Client: The target is a metallophosphoesterase from Bacillota, possibly one domain of it: MNILMIGDVFGKTGRRLLKEVMPTIVKERSIDMVIVNGENVTHGKGLNRNHYNELCEDGVDVITMGNHTYSKKELFDYIDDADRLVVPLNRPRALPGVGSRVVEKQGRKIRVTNLLGLAFMDPKTANPFEVIDDLLENDDSDIHIVDFHAEATAEKRAFAMYVDGRVDAVLGTHTHVATADERLLPKGTAFITDVGMTGPYDSVIGCEAESIIERDLKGIMTPFKVVEDVGQLRGVILHFNKKNQCTGIERVTVDPDHPIKR

The starting design is an 80-residue minibinder: MSDKFDSLSPAEKEEYLQELENYEQARQEHRKAVTAYIREQKKAGASEEELDILLERAVDAGDKELDEFLKKIKKRFLGQ

Predicted starting complex, target first:
């Protein structure tokens, strides 16, 4: 069984890249399930109803979120009907949404959980180390994948080592910069510090470089502008055997320097 | 479940599980109330920034009540 995780889909360029490239990857790599981090899909922050529906129509099985989950208040109009949406499990209990879902594929129960890190993140989160322990007490899934949406690389690695052998994958998201540290941990959990961003290629984390340079060089508070041109796709493929063991993790890189074959 | 749960009588176990179910119902009611409140304020023309503040306040109030509820259950049955 092959599971594709696509990193932070950013704005219109990210949605375009996904629609143009994902079908070829799914076919050529024999992908059985697609997971997308969708928290930047709508203009760089959040996910509105139309874009949620678009991802579902594109063949996305699970949409994980992050610290921008509740940024577009349109979410409150549709979240009760969004049965593919997975929001951070460790957000306050009074917030709507489901933080862990099971999808059945080929007779296997595949759990996808979304968690926020604590360091440099929203201060209204429960400790993800405690929250995952509580979830695992009653987890009946065959395969468990965690989207760990966090800033600090040390926290991502510590969380992965903490759950090593208890979940099948910990896939870091949020920084929009793919890391080259994908591996199987000693007890069998697949790990990458960050899957990266699917979105504008010639950008600073999805935004126009000039706006960021003016802010950082001149101290001018300028609005960030989303780039809407050349795109990139970043993802990982998880390989599972018939015993539901992860046997490999590999990065997927599509950009002008690594074009997809047609 | 904790070791304290295993030491409860059958009647105490049933009461504990019923209180956890009551907690879950209360949590769902708070979630519905937060959703309805944000929908109302959005229809009333509140900006996204105003809605952020209103959401935080509503969630904080609901979470405080839910935490208090859960603490009372755990204190009564688990001595926590």
């Amino acid at each position: 069984m092959n599971i594709l995780m696509i990193g932070d889909v950013f704005g219109k360029t990210g949605r375009r890249l996904l629609k143009e490239v994902m079908p070829t990857i799914v076919k050529e790599r024999s992908i059985d399930m697609v997971i997308v981090n969708g928290e930047n899909v709508t203009h760089g922050k959040g996910l509105n109803r139309n874009h949620y529906n678009e991802l579902c129509e594109d063949g996305v099985d699970v949409i994980t979120m992050g610290n921008h989950t509740y940024s577009k208040k349109e979410l409150f109009d549709y979240i009760d009907d969004a049965d593919r949406l997975v929001v951070p499990l460790n957000r306050p209990r009074a917030l709507p949404g489901v933080g862990s879902r099971v999808v059945e594929k080929q007779g296997r129960k595949i759990r996808v959980t979304n968690l926020l890190g604590l360091a440099f993140m929203d201060p209204k989160t429960a400790n993800p180390f405690e929250v995952i322990d509580d979830l695992l007490e009653n987890d009946d899934s065959d395969i468990h994948i965690v989207d760990f949406h966090a800033e600090a690389t040390a926290e991502k690695r510590a969380f992965a080592m903490y759950v090593d052998g208890r979940v099948d994958a910990v896939l870091g998201t949020h920084t929009h910069v793919a890391t080259a540290d994908e591996r199987l941990l000693p007890k069998g959990t697949a790990f990458i510090t960050d899957v990266g961003m699917t979105g504008p290629y010639d950008s600073v984390i999805g935004c126009e470089a000039e706006s960021i340079i003016e802010r950082d060089l001149k101290g001018i508070m300028t609005p960030f502008k989303v780039v809407e041109d050349v795109g990139q796709l970043r993802g990982v493929i998880l390989h599972f055997n018939k015993k539901n063991q992860c046997t490999g993790i590999e990065r997927v890189t599509v950009d002008p320097d690594h074009p997809i074959k047609r | 479940m904790s070791d304290k749960f295993d030491s409860l009588s059958p009647a105490e176990k049933e009461e504990y599980l019923q209180e956890l179910e009551n907690y879950e119902q209360a949590r769902q009611e708070h979630r519905k109330a937060v959703t309805a409140y944000i929908r109302e304020q959005k229809k009333a023309g509140a900006s996204e920034e105003e809605l952020d503040i209103l959401l935080e306040r509503a969630v904080d109030a609901g979470d405080k009540e839910l935490d208090e509820f859960l603490k009372k259950i755990k204190k009564r049955f688990l001595g926590q």

Where do they meet?

Consultant: The binder's second and third helices cover a helical stretch of the target bearing Lys73, Glu74, Phe76, Asp77 and Asp80, and a loop running from Arg91 to Pro96. The target's Tyr70, Ser71, Lys72 and Lys124, also in loops, complete the site. All structures and outcomes here are computed, not measured.

Client: Take H30N+E48Q+L70V. Binder Glu48, in helix 3, packs and forms a salt bridge with target Lys73, while binder His30 and Leu70 only graze target Ala94 and Arg93, respectively. Would swapping to this mutant improve our hit?

Consultant: No, the prediction is a large setback, with no reliable placement of the binder. One change removes a charge and two shrink side chains at the rim, but this mutant cannot tell us which matters. The starting sequence remains the working design.

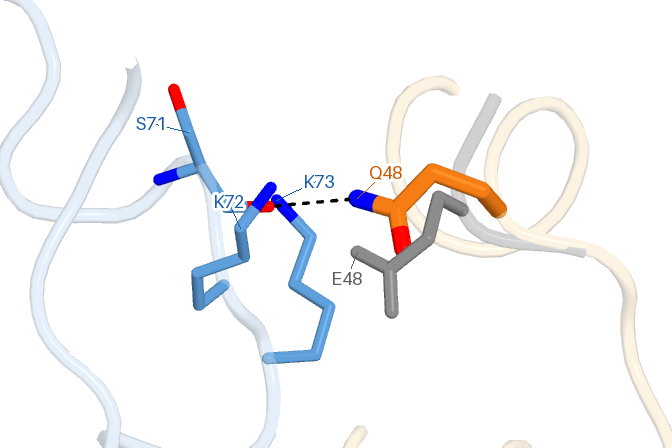
E48Q beside target Ser71, Lys72 and Lys73, with the old side chain gray, the new one orange and target residues blue. These views use one predicted model apiece and draw its polar contacts as dashes; some don't hold up in repeat predictions, and the text doesn't count them.

Client: In E15Q+K42R+E65A, binder Lys42, in helix 2, lies against target Lys73 and pairs with Asp77. The two glutamates have no lasting target contact. Is this a tighter or a looser binder?

Consultant: Tighter, as predicted, so it becomes the working design. Arg42 keeps both contacts and also reaches target Glu74, and binder Asp63 gains a backbone hydrogen bond to target Arg93. Gln15 and Ala65 stay off the interface. Arginine's broad, positive tip may suit the acidic patch, but no single change can take the credit.

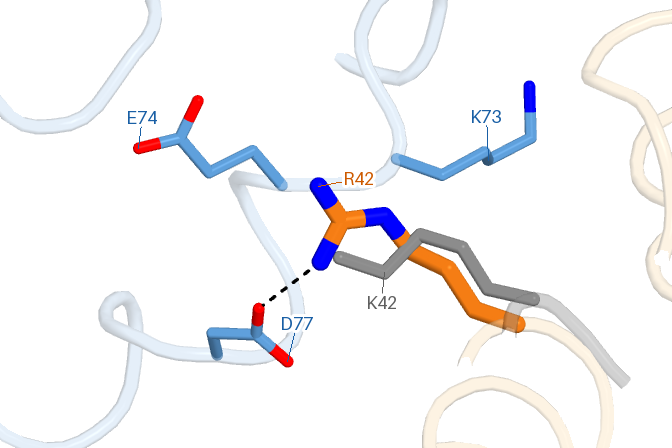
K42R with target Lys73, Glu74 and Asp77.

Client: Binder Arg31, in helix 2, packs on target Ala94 and Pro96 and hydrogen-bonds to the backbone of Leu95 and Gly97. Is R31Q an upgrade?

Consultant: Yes, a predicted upgrade, and Gln31 joins the working design. It hydrogen-bonds to the backbone of target Arg93 and Leu95 and packs along Ala94, Leu95 and Pro96. Binder Leu55 now touches target Lys73 too, and binder Arg27 sits near target Arg91. A shorter, neutral amide probably serves this backbone without bringing more positive charge to an arginine-bearing loop.

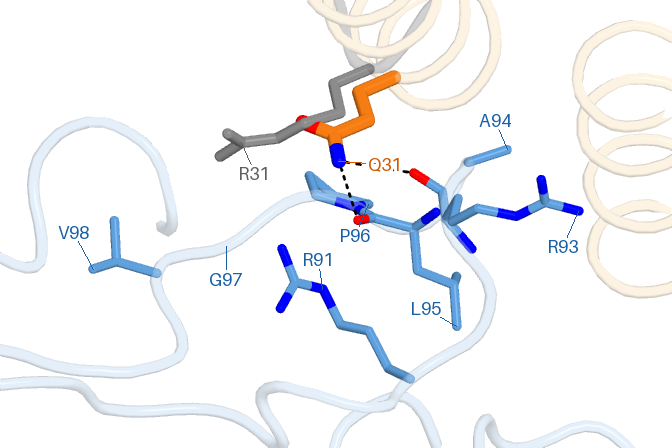
R31Q with target Arg91 and the stretch from Arg93 to Val98.

Client: Binder Leu55, in helix 3, rests against target Lys73, Phe76 and Leu95. Predict the consequence of L55I for target engagement.

Consultant: Probably weaker engagement, so leucine stays. Ile55 still meets target Lys73 and Phe76 but loses Leu95. Isoleucine is just as greasy but branches closer to the backbone, and that shape apparently cannot span the target's helix and loop.

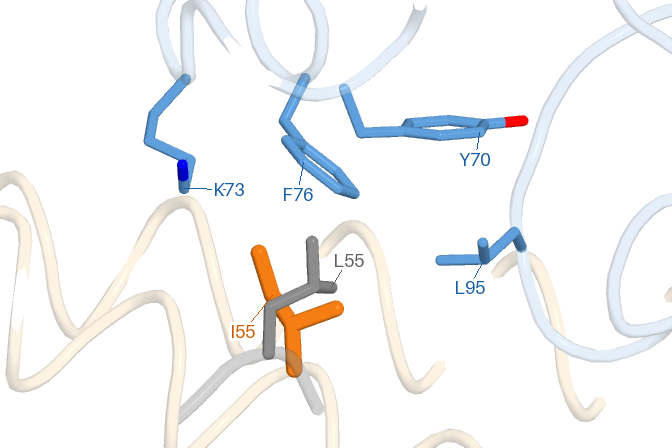
L55I among target Tyr70, Lys73, Phe76 and Leu95.

Client: Binder Tyr23, in helix 2, hydrogen-bonds to target Arg93. How does Y23F affect recognition?

Consultant: Predicted recognition looks essentially the same, and we keep tyrosine. Phe23 packs on target Arg93 instead, while binder Asp63 trades a backbone hydrogen bond to that arginine for packing. The hydroxyl seems dispensable, perhaps because the ring's contact makes up for it.

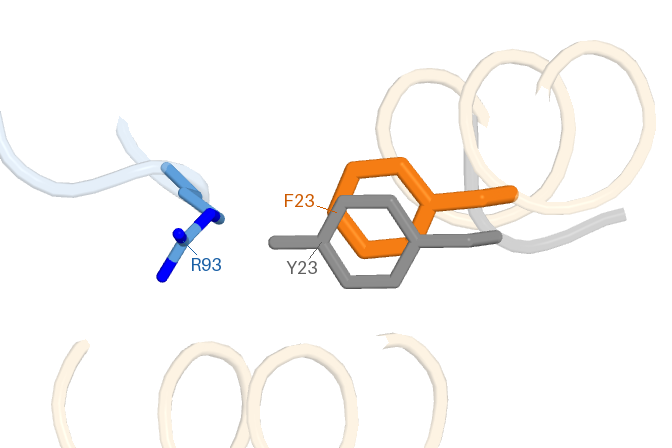
Y23F next to target Arg93.

Client: Y23W+R39H+L55M alters that tyrosine and the leucine against target Lys73, Phe76 and Leu95. It also replaces binder Arg39, in helix 2, which packs on target Phe76, hydrogen-bonds to its backbone and pairs with Asp80. Would adopting it help?

Consultant: No, it is a computed setback, and the working design stands. Trp23 packs on target Arg93, and Met55 keeps leucine's partners while adding Tyr70. His39 hydrogen-bonds to target Asp77 but gives up Phe76 and Asp80. Binder Asp63 shifts as it does with Y23F. Losing arginine's reach and charge is a plausible cost, though either other change could contribute.

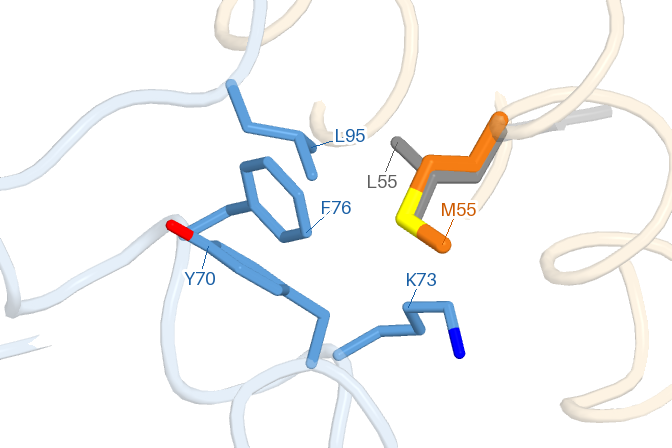
L55M among target Tyr70, Lys73, Phe76 and Leu95.

Client: Binder Arg27, in helix 2, leans on target Arg93 and is close to the like charge of Arg91. Does R27F bind more tightly or more loosely?

Consultant: More loosely, by prediction, so Arg27 remains. Phe27 still packs on target Arg93, binder Asp63 adds packing there, and the like-charge pairing disappears. Those contacts do not explain the decline. Removing an apparent repulsion need not improve a design.

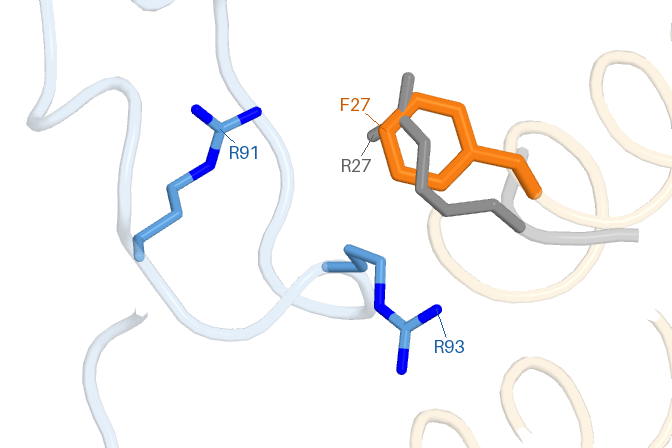
R27F with target Arg91 and Arg93.

Client: Binder Asp63, in helix 3, packs on target Pro92 and hydrogen-bonds with Arg93 and the Ala94 backbone. Would D63P count as an upgrade?

Consultant: No, it is predicted to be a severe downgrade and is not kept. Pro63 makes no stable target contact. Binder Gln31 loses its hydrogen bonds to the loop, and binder Leu66 leaves target Arg93. New contacts from binder Arg27 to the target's Arg93 backbone and from binder His30 to target Ala94 fail to compensate. Proline lacks the carboxylate and tends to distort helices, so both effects may loosen the hold on the loop.

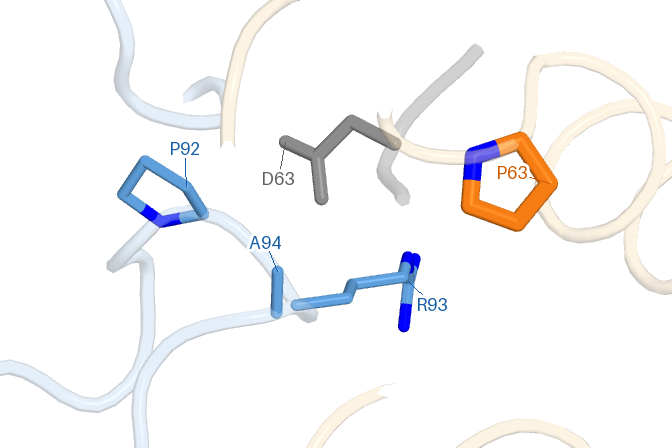
D63P beside target Pro92, Arg93 and Ala94.

Client: In R27K+R42F+R76K, binder Arg27 starts beside target Arg91 and Arg93, and binder Arg42 touches target Lys73 and Glu74 and pairs with Asp77. Binder Arg76 has no steady partner. What happens to engagement?

Consultant: It probably weakens, so none of these is carried forward. Lys27 packs on target Arg93, binder Lys76 stays clear, and Phe42 retains only target Lys73. Binder Arg39 picks up target Asp77, but binder Glu56 and Asp60 lose their salt bridges to target Lys124, and binder Leu55 loses target Lys73. An uncharged ring likely suits the acidic patch poorly, though its effect is not isolated.

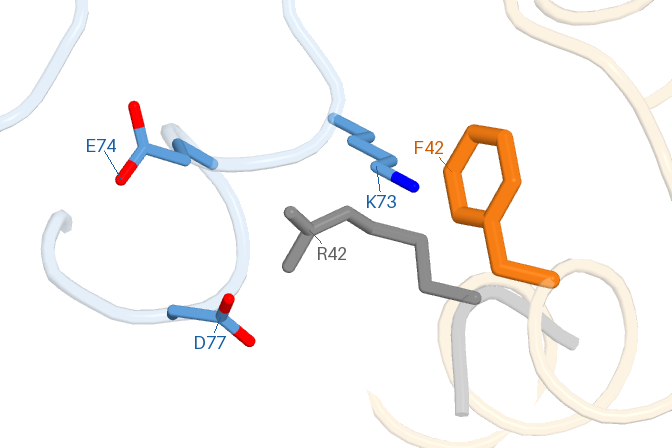
R42F with target Lys73, Glu74 and Asp77.

Client: Binder Ile38, in helix 2, packs on target Phe76. Can you help me understand what I38K does to recognition?

Consultant: Predicted recognition suffers badly, and no dependable complex emerges, so isoleucine stays. Lysine would put a charge against a hydrophobic ring and near target Lys72 and Lys73. Poorer packing and repulsion are both reasonable guesses.

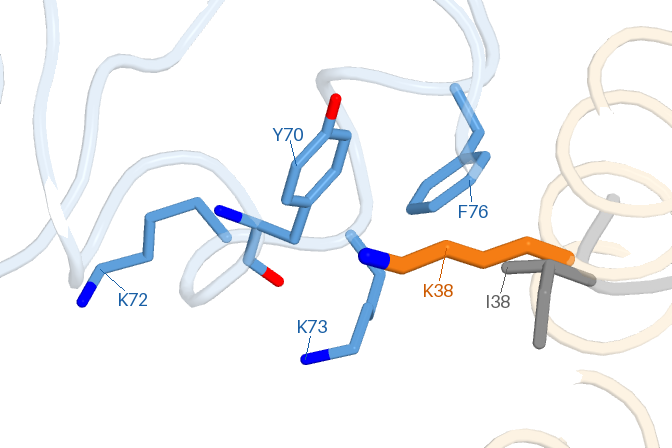
I38K laid onto the working design's pose, near target Tyr70, Lys72, Lys73 and Phe76.

Client: Consider V34W+R39N+D52F. Binder Val34, in helix 2, brushes target Phe76 and Ala94. Binder Arg39 holds target Phe76 and Asp80, and binder Asp52, in helix 3, pairs with target Lys73. Would this swap improve our hit?

Consultant: No, a major setback is predicted, again without a trustworthy pose, and the working design is unchanged. Tryptophan may crowd the interface, while the other two changes each remove a charged partner for the target. The blame cannot be divided among them.

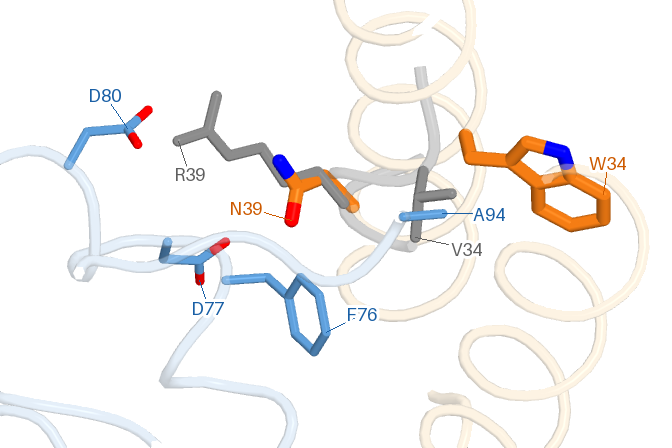
R39N and V34W laid onto the working design's pose, near target Phe76, Asp77, Asp80 and Ala94.

Client: What about E48Q alone, at the binder glutamate that packs and pairs with target Lys73? Tighter or looser?

Consultant: Neither, as predicted affinity about matches the working design, which keeps Glu48. Gln48 only skims target Ser71 and Lys73. The salt bridge seems expendable, perhaps because binder Asp52 also pairs with that lysine. This points toward H30N, L70V or the combination in the first mutant, although the background sequence differs.

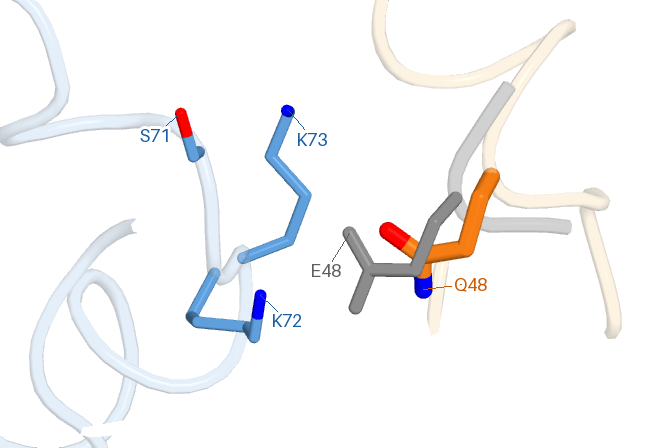
E48Q beside target Ser71, Lys72 and Lys73.

Client: Return to binder Leu55, nestled against target Lys73, Phe76 and Leu95. Is L55F an upgrade?

Consultant: No, it is a large predicted downgrade, and leucine is retained. Phe55 touches all three plus target Tyr70, and binder Leu66 gains target Ala94. But binder Glu48 stops packing on target Lys73, and binder Asp63 loses hydrogen bonds to target Arg93 and Ala94. The ring probably pushes the neighbouring contacts out of place. Together with isoleucine, it suggests a spot that selects for shape.

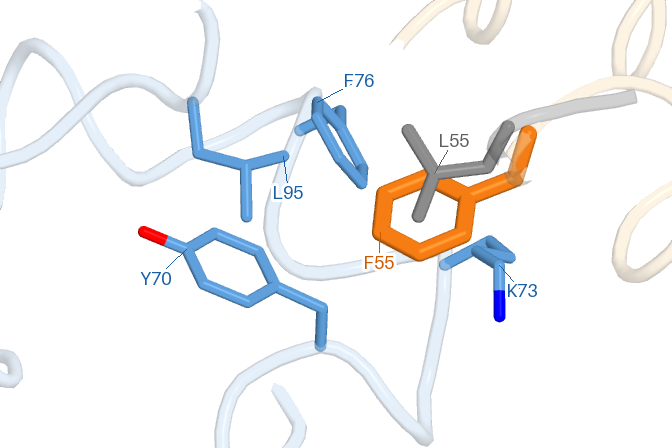
L55F among target Tyr70, Lys73, Phe76 and Leu95.

Client: Binder Arg42 packs on target Lys73 and Glu74 and pairs with Asp77. What do you expect for engagement if R42K restores the original residue?

Consultant: Probably no change, so Arg42 stays. Lys42 loses target Glu74 but keeps Lys73 and the Asp77 salt bridge, suggesting that either positive side chain will do. The gain from E15Q+K42R+E65A may therefore owe something to the two changes off the interface, in a way the contacts do not reveal.

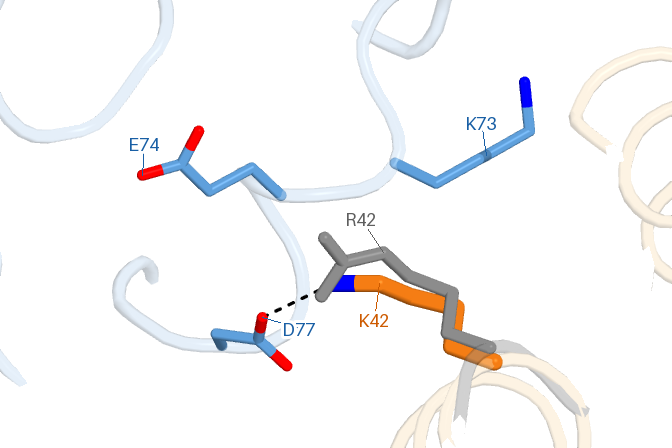
R42K with target Lys73, Glu74 and Asp77.

Client: Binder Glu56, in helix 3, forms a salt bridge with target Lys124. How is recognition affected by E56P?

Consultant: It is predicted to be essentially the same, and Glu56 is kept. Pro56 has no consistent target contact, but binder Asp60 also pairs with target Lys124 and may suffice. The contacts do not show why this part of the helix tolerates proline.

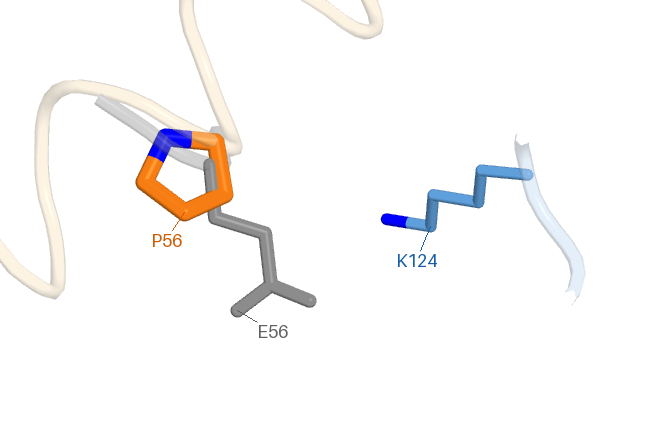
E56P near target Lys124.

Client: Which design is best overall?

Consultant: The one carrying E15Q+R31Q+K42R+E65A, which is predicted to bind far better than the start, with a confidently modelled interface: MSDKFDSLSPAEKEQYLQELENYEQARQEHQKAVTAYIREQRKAGASEEELDILLERAVDAGDKALDEFLKKIKKRFLGQ

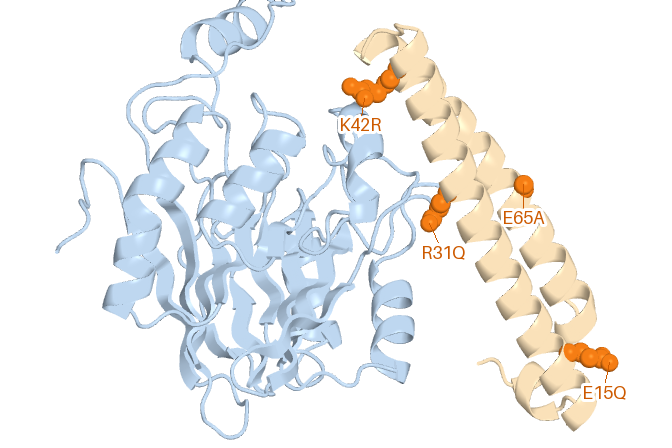
The final complex, with the target pale blue, the binder pale orange and side chains that differ from the start as orange spheres.

Client: So what does this target want from a binder?

Consultant: The predictions favor a hydrophobic centre with polar anchors on either side. Binder Ile38 covers target Phe76, and binder Leu55 spans target Lys73, Phe76 and Leu95. Along the target's Pro92 to Pro96 loop, they favor a neutral amide at binder position 31 and aspartate at 63, both hydrogen-bonding to backbone. Near target Arg93, binder position 27 prefers arginine to phenylalanine, while 23 takes tyrosine or phenylalanine.

Facing target Asp77 and Asp80, they favor arginine or lysine at binder position 42 and, less certainly, arginine at 39. Binder acids complement target Lys73 and Lys124, though Glu48 or Glu56 can each be spared. The changes to avoid are lysine at binder position 38, isoleucine or phenylalanine at 55, and proline at 63.